# Mutating a minibinder against the bacterial enzyme ThiC

The target was ThiC, a bacterial protein of thiamine biosynthesis, and the sequence used may represent a single domain of it. The binder was an 89-residue minibinder.

Target sequence: MKIVAEKERMDAEEIRSLVAKGQVIIPCNKNHKALHPSGVGARLTTKINVNLGVSRDWKDVDMEYEKVRSAVEMGAEAIMDLSSYGDTRSFRRKLTADCPAMIGTVPIYDAVVYYHKPLAQITAEEWLDIVRMHAEDGVDFMTIHCGMNRATAARFKQNKRLMNIVSRGGSIMFAWMEMTGNENPFYEHYDEILDICREYDITMSLGDACRPGCLADATDTAQIEELITLGELTKRAWAKDVQVMIEGPATCP

Starting binder: SHHDREVVLVGDGILADLLPDGRVTEKELKAQLDMLRPHISEEDFQEVLRMISDNFYIDENKRVVARDPSKFFEAASRITKFILNALVQ

Backbone model:
């Protein structure tokens, strides 16, 4: 509260009120000791987020860390680590040990890399374990694809439309559900994810995979159903004292 | 309307899918609104209807069309944010 109030030149009690009303979030994992917190939301200055990470097409870990340093020096308040290649955990832990910006991740990107096995062999428990691992490592906010379920997936298949996947994480979860026949573990075990977020003071980011219409024809009018689901998921998170932001469709990566 | 709580919304992409300019019929929009109505207050529902009417109209082919195409995303953004905030009350 104090650091954010100083940065925004606002009264700390005013910021506390905005947080209590859901209008401001302050992502701040208890294990991220290097963090210099920033607020996101109403009446606050616009924050700068930089996406980066080690991938099969960009393997240079040292260069990626230098990008982090440069972004922070230029005033970025948030870094999203989208790493999908190599020792993702060591890079993530170095970020949360050293970086004063808030660190965000998309845990589903990490599971195939971390477990070194085919997507279809990842278990529901392993999906949840990746979320817990990122929480332990000091990640301040996470994008969780928790709004898609088997009913949504079935409607997509019934429509026979060429899939227009807006979210990489949504594509991964949809493929897993198709391969295994199982329900989305982030949908099914949402309360366990909330318990993890509460334990570490992690902010939940409800991602594009809460938008089943993105997997179907534009004339498929399920968009209100998605908003209803996002509203219910938000109320459930607030009931457990978990902060929430809702993301629109990402234009990339 | 006065909402006690509001949610942080980042980005604006959700918004264009609810009211795609010319791609949604009046019948489809009505079905969506009927689905929404029991989940929010009647006061908020009437405001959603007013916001839609102010920014969109039904053309001769029974399609939902923006009154001002240059403001389509801004209008859809504002309506969806209002709906989300109504849903979290």
């Amino acid at each position: 509260m104090k650091i954010v109030a100083e940065k925004e030149r606002m009264d700390a009690e005013e910021i506390r009120s905005l947080v209590a009303k859901g209008q401001v979030i302050i992502p701040c994992n208890k294990n991220h000791k290097a963090l210099h917190p920033s607020g996101v939301g109403a009446r606050l200055t616009t924050k700068i987020n930089v996406n980066l990470g080690v991938s099969r097409d960009w393997k240079d870990v040292d260069m990626e860390y230098e990008k982090v340093r440069s972004a922070v020096e230029m005033g970025a308040e948030a870094i999203m680590d989208l790493s999908s290649y190599g020792d993702t955990r060591s890079f993530r832990r170095k970020l949360t040990a050293d970086c004063p910006a808030m660190i965000g991740t998309v845990p589903i990107y990490d599971a195939v890399v971390y477990y070194h096995k085919p997507l279809a062999q990842i278990t529901a428990e392993e999906w949840l374990d990746i979320v817990r691992m990122h929480a332990e490592d000091g990640v301040d906010f996470m994008t969780i694809h928790c709004g898609m379920n088997r009913a949504t997936a079935a409607r997509f298949k019934q429509n026979k439309r060429l899939m227009n996947i807006v979210s990489r994480g949504g594509s991964i979860m949809f493929a897993w559900m198709e391969m295994t026949g199982n329900e989305n573990p982030f949908y099914e075990h949402y309360d366990e994810i909330l318990d993890i977020c509460r334990e570490y003071d992690i902010t939940m980011s409800l991602g594009d995979a809460c938008r089943p219409g993105c997997l179907a024809d534009a004339t498929d009018t399920a968009q209100i159903e998605e908003l209803i689901t996002l509203g219910e998921l938000t109320k459930r998170a607030w009931a457990k004292d978990v902060q929430v932001m809702i993301e629109g469709p990402a234009t990339c990566p | 309307s006065h909402h006690d709580r509001e949610v942080v919304l980042v980005g604006d992409g959700i918004l264009a899918d609810l009211l795609p300019d010319g791609r949604v019929t009046e019948k489809e929009l009505k079905a969506q609104l009927d689905m929404l109505r029991p989940h929010i207050s009647e006061e908020d529902f009437q405001e959603v209807l007013r916001m839609i009417s102010d920014n969109f109209y039904i053309d001769e082919n029974k399609r939902v069309v923006a009154r001002d195409p240059s403001k389509f995303f801004e209008a859809a953004s504002r309506i969806t944010k209002f709906i989300l905030n109504a849903l979290v009350q």

The site on ThiC included a largely hydrophobic helical face (I224, L227, I228 and W238), the stretch from M245 to G248, and the region around K21 and Q23. The binder's N-terminal loop ran along the latter two, while its first and third helices covered the helical face.

All structures and outcomes here were computed, and none was tested by experiment. Each variant was built on the running best and compared with it.

## Variant 1: R5K/E6L

In the binder's N-terminal loop, R5 rested against target W238, while E6 touched target Q23 and formed backbone hydrogen bonds with K21 and Q23. The variant ranked far lower than the starting design. K5 still reached W238 and L6 still touched Q23, but the backbone bonds disappeared. The loop may have slipped out of alignment, although either mutation could have been responsible.

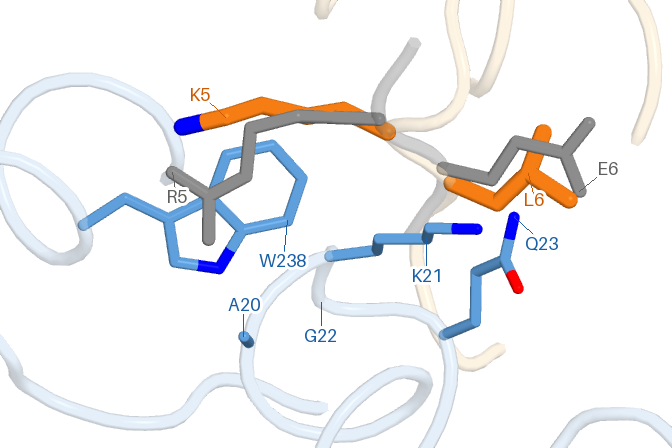
R5K/E6L near target K21, Q23 and W238, with old side chains in gray, new ones in orange and target residues in blue. The close-ups each come from a single predicted structure, whose polar contacts are dashed; the text follows the consensus of the predictions, so the two can differ.

## Variant 2: R5V

Here binder R5, the partner of target W238, was changed on its own. The result was a large predicted loss. Valine made no lasting contact, the binder moved, and neighboring E6 lost its hold on target K21 and Q23. A short, branched side chain probably could not lie along the tryptophan ring as arginine had.

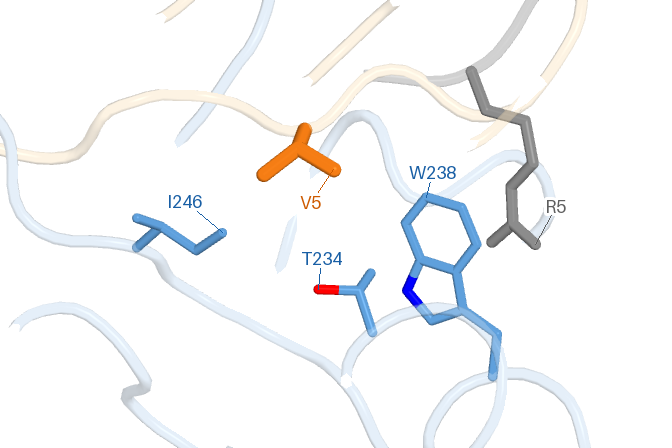
R5V with target T234, W238 and I246, the earlier binder overlaid on the variant's pose.

## Variant 3: I14L/L84K

Binder loop residue I14 only grazed the target, including L227, L230 and I246, whereas L84 in the third helix sat against target L227. This pair was predicted to bind far worse, and no reliable bound arrangement emerged. Placing a charged lysine against a hydrophobic surface was a plausible cause, but its effect could not be separated from that of I14L.

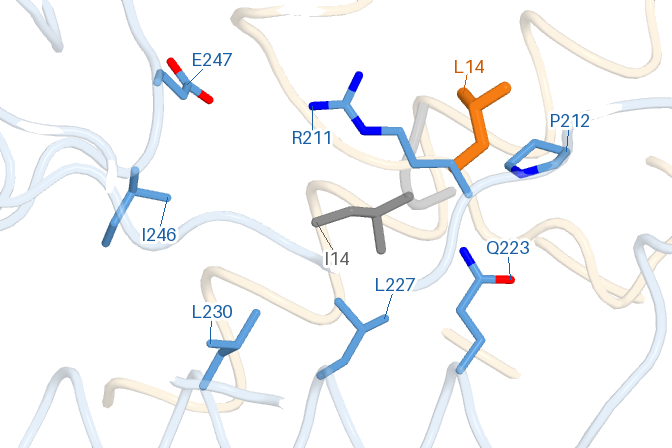
I14L among target R211, Q223, L227, L230 and I246.

## Variant 4: R5W/Q32L

Binder R5 lay against target W238. Q32, in the first helix, touched target T221 and I224 and hydrogen-bonded to their backbone. The variant underperformed badly in silico, and its position on the target was uncertain. Leucine cannot make glutamine's side-chain hydrogen bonds, and tryptophan may have been an awkward fit at position 5.

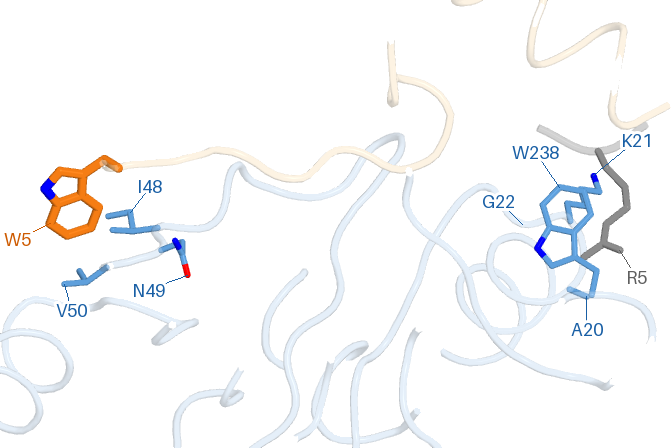
R5W near target K21, V50 and W238, with the variant overlaid on the earlier design's pose.

## Variant 5: E6S/L84V

Binder E6 paired its backbone with target K21 and Q23, and L84 contacted target L227. Shortening both side chains was expected to hurt binding. S6 kept the bond to K21 but let go of Q23, while V84 merely brushed L227 and I246. Looser contact at either position could have explained the drop.

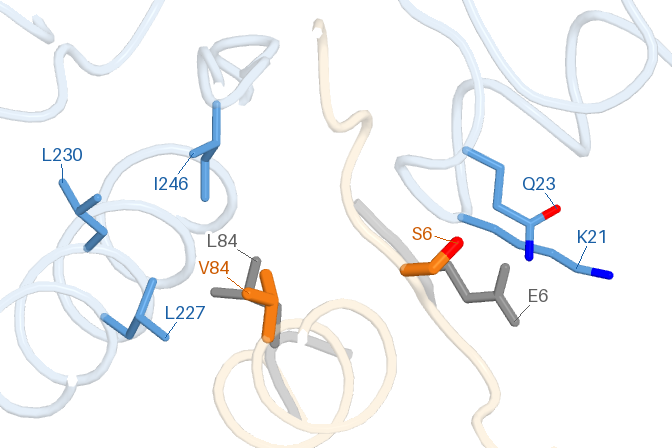
E6S/L84V with target K21, Q23, L227, L230 and I246.

## Variant 6: R5E/M35Q

Binder R5 contacted target W238, and M35 in the first helix lay across target I224, E225 and I228. The variant ranked much lower and could not be placed on the target with confidence. R5E reversed a charge beside an aromatic ring, and M35Q put a polar amide against the isoleucines. Both were plausible liabilities.

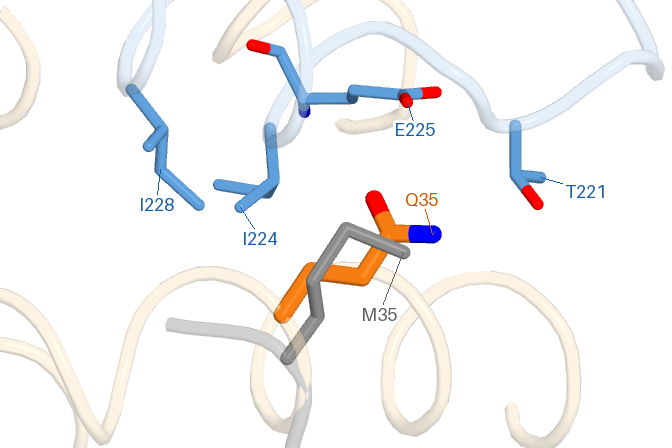
M35Q beside target T221, I224, E225 and I228, with the variant overlaid on the earlier design's pose.

## Variant 7: R5M

This mutation gave binder position 5, next to target W238, a long but uncharged side chain. It was predicted to bind much worse, with no dependable model of the complex. Together with R5V, this suggested that hydrophobic character was insufficient here. Arginine's flat, charged tip, which can stack on aromatic rings and donate hydrogen bonds, may have mattered.

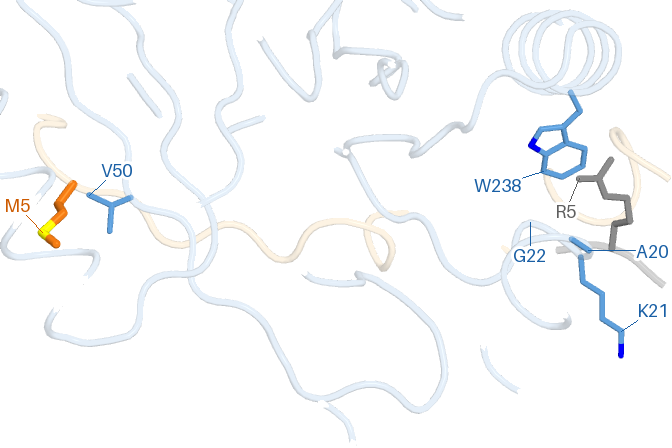
R5M near target A20, K21, G22 and W238, with the variant overlaid on the earlier design's pose.

## Variant 8: V88W

Near the end of the binder's third helix, V88 nestled against target G231, T234 and W238. Tryptophan brought a large predicted loss and left the binding mode unresolved. A glycine in a target helix leaves a shallow hollow that a compact side chain can fill, and the large indole ring probably did not fit.

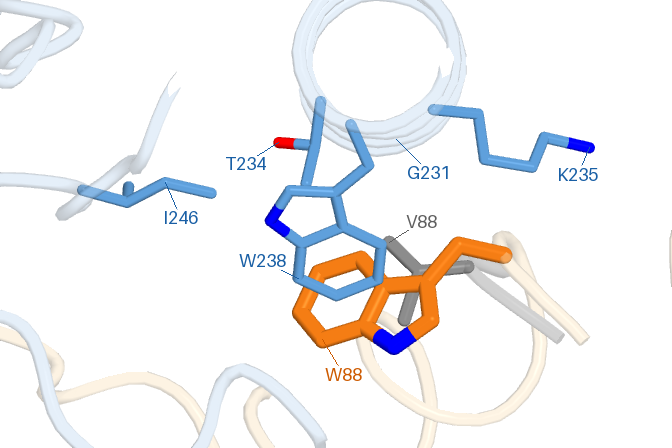
V88W among target G231, T234, K235 and W238, with the variant overlaid on the earlier design's pose.

## Variant 9: R5F/V88R

Binder R5 and V88 both touched target W238, with V88 also meeting G231 and T234. The double mutant ranked far below the running best and yielded no trustworthy placement. It removed the arginine at position 5 and enlarged position 88, echoing earlier losses at each, so neither mutation could be singled out.

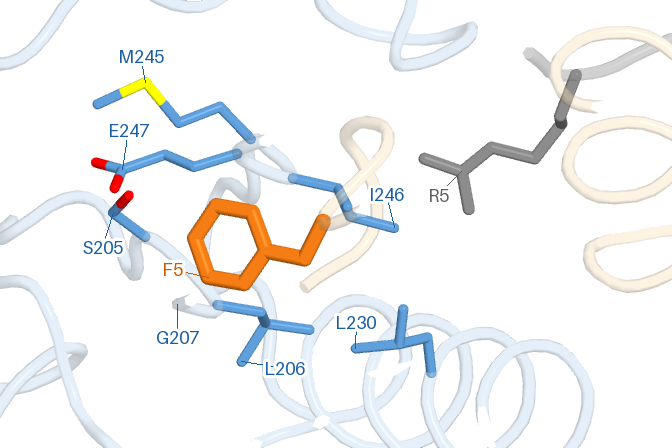
R5F near target L230, M245, I246 and E247, with the variant overlaid on the earlier design's pose.

## Variant 10: L9M

Binder L9, in the N-terminal loop, leaned on target I246. With methionine, the ranking was essentially unchanged. M9 touched I246 only lightly, while binder V7 picked up a contact with target V244, perhaps offsetting the difference. The mutation was not kept, and the starting design remained the running best.

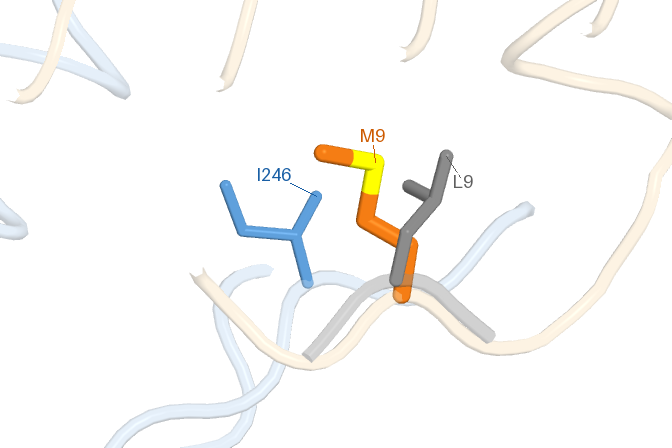
L9M beside target I246.

## Variant 11: L18F

Binder loop residue L18 contacted target Q223 and I224. Phenylalanine produced a predicted gain. F18 rested on I224 and no longer touched Q223. Its broad ring may have covered the isoleucine more effectively, though the contacts alone did not explain the improvement. L18F was carried forward as the running best.

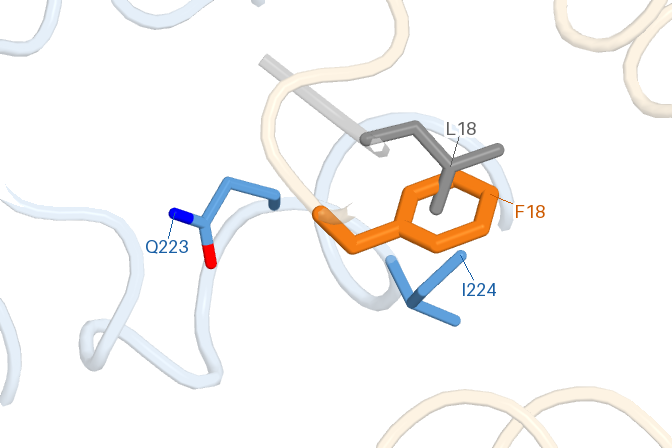
L18F next to target Q223 and I224.

## Variant 12: V24F

In the running best, the binder's loop residue V24 touched target A218. The mutation was expected to hurt binding severely. F24 found no stable partner on the target, binder F18 lost target I224, and binder V7 lost target T234. The extra bulk seemed to disturb the loop well beyond the mutated position.

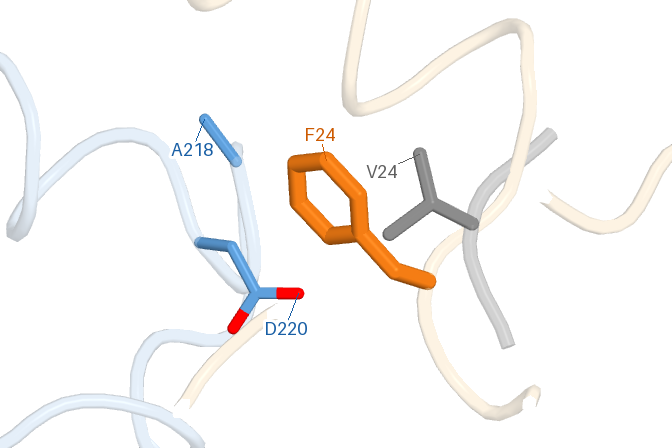
Binder mutation V24F near target A218 and D220.

## Variant 13: F18L/V65R

Binder F18 rested on target I224, while V65, in the binder's second strand, had no persistent contact with the target. The variant outperformed the running best in silico and replaced it.

Neither L18 nor R65 engaged the target consistently. Instead, binder L15 gained contacts with target I224 and L227, and binder A16 formed a backbone hydrogen bond with target A222, although binder M35 lost I224. Because F18L restored the original leucine, V65R was the only difference from the starting design and accounted for the advantage over it. Arginine may have acted indirectly, by changing how the binder presented its loop, but the contacts did not reveal how.

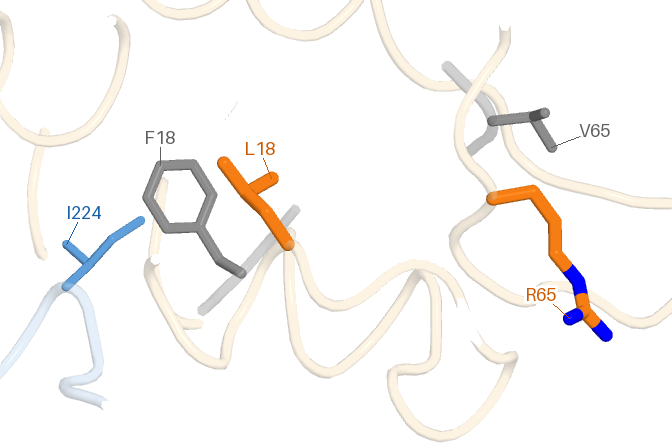
F18L/V65R, with target I224 drawn.

## Variant 14: L9N/L33I

Binder L9 contacted target I246, and L33 in the first helix now touched target I224. The outcome was a large predicted loss. N9 only skimmed I246 and G248, and I33 scarcely reached I224.

Binder I14, Q32 and M35 gained contacts, but the L15 contact with target I224 vanished, as did the hydrogen bonds from binder A16 to target A222 and binder D17 to target Q223. Weaker hydrophobic packing at either mutated position may have unsettled the loop.

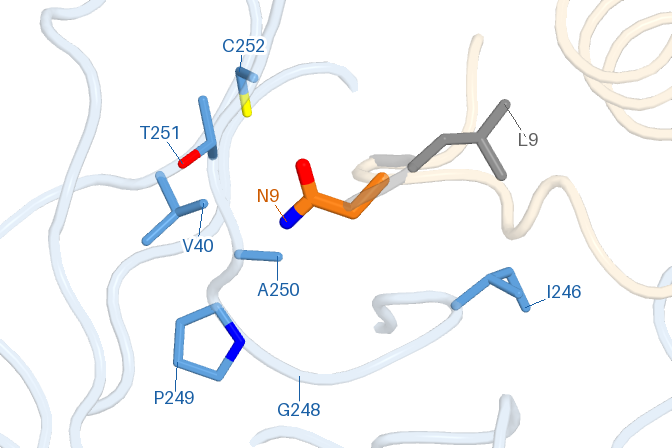
L9N near target V40, I246, G248 and P249.

## Variant 15: L15D/H39V

Binder L15 lay against target Q223, I224 and L227, and H39 in the first helix touched target I228. The variant was predicted to bind far worse. V39 retained I228, but D15 disengaged and the binder settled differently. Binder A16 and D17 lost their hydrogen bonds, while binder V24 and M35 found new contacts. The cost of burying aspartate on a hydrophobic patch was the likelier cause, though H39V was not tested alone.

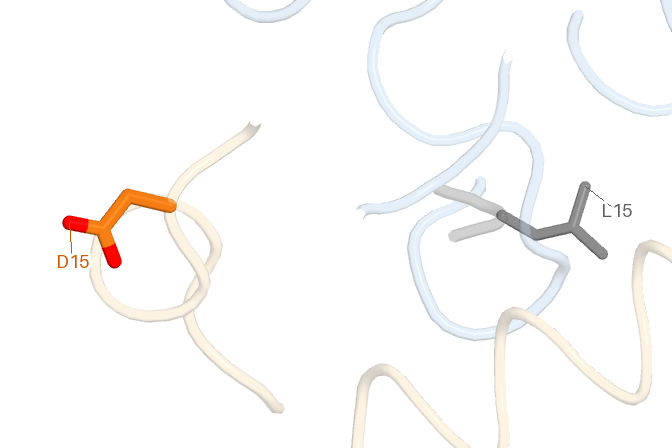
L15D, with the earlier binder overlaid on the variant's pose and no target residue near enough to be drawn.

## Variant 16: I14L

In the running best, binder I14 made only glancing contact with target T221, A222 and P249. The variant ranked lower. L14 met target E226 and L227 and hydrogen-bonded through its backbone to Q223, and binder Q32 gained target T221. However, the binder repositioned, pulling L15 off target I224 and L227 and breaking the A16 bond to target A222. The new contacts apparently did not make up for those they displaced.

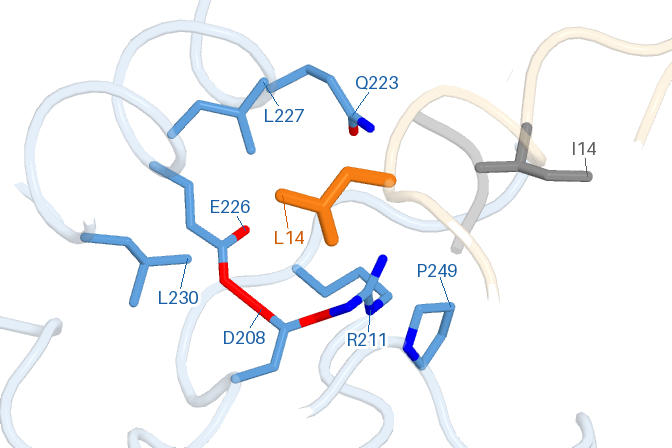
I14L among target R211, Q223, E226, L227 and P249.

## The best design and what ThiC favors

The best design was variant 13, which differed from the start only by V65R. It ranked far higher than the starting design, and its interface was predicted with confidence.

Final binder: SHHDREVVLVGDGILADLLPDGRVTEKELKAQLDMLRPHISEEDFQEVLRMISDNFYIDENKRVRARDPSKFFEAASRITKFILNALVQ

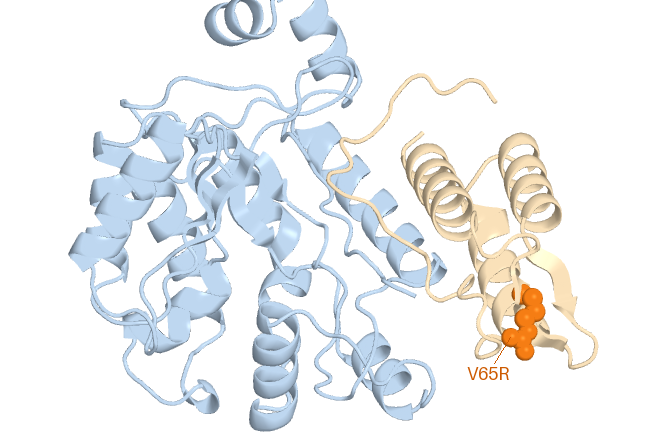
The final complex, with the target in pale blue, the binder in pale orange and the side chain that differs from the start as orange spheres.

The predictions favored an N-terminal loop held by backbone hydrogen bonds: binder E6 with target K21 and Q23, V8 with G22 and I246, and V10 with I246 and G248. Binder position 9 suited leucine or methionine beside target I246. Arginine was preferred at position 5, where it lay on target W238 and, in the final model, hydrogen-bonded to the backbone of A20. Every variant that replaced it ranked far lower.

On the helical face, the models favored covering target I224, L227 and I228 with nonpolar side chains, supplied by binder L15, L33, M35, L36, I83 and L87. Binder L84 reached target I246, and compact V88 fitted against target G231. Binder A16, D17 and Q32 added hydrogen bonds around target A222 to E225, while arginine was favored at binder position 65 despite having no direct contact.

The predictions argued against bulky aromatics at binder positions 24 and 88, and against leucine at 14, which displaced its neighbors. More tentatively, since these mutations came in pairs, they disfavored polar or charged side chains at binder positions 9, 15, 35 and 84.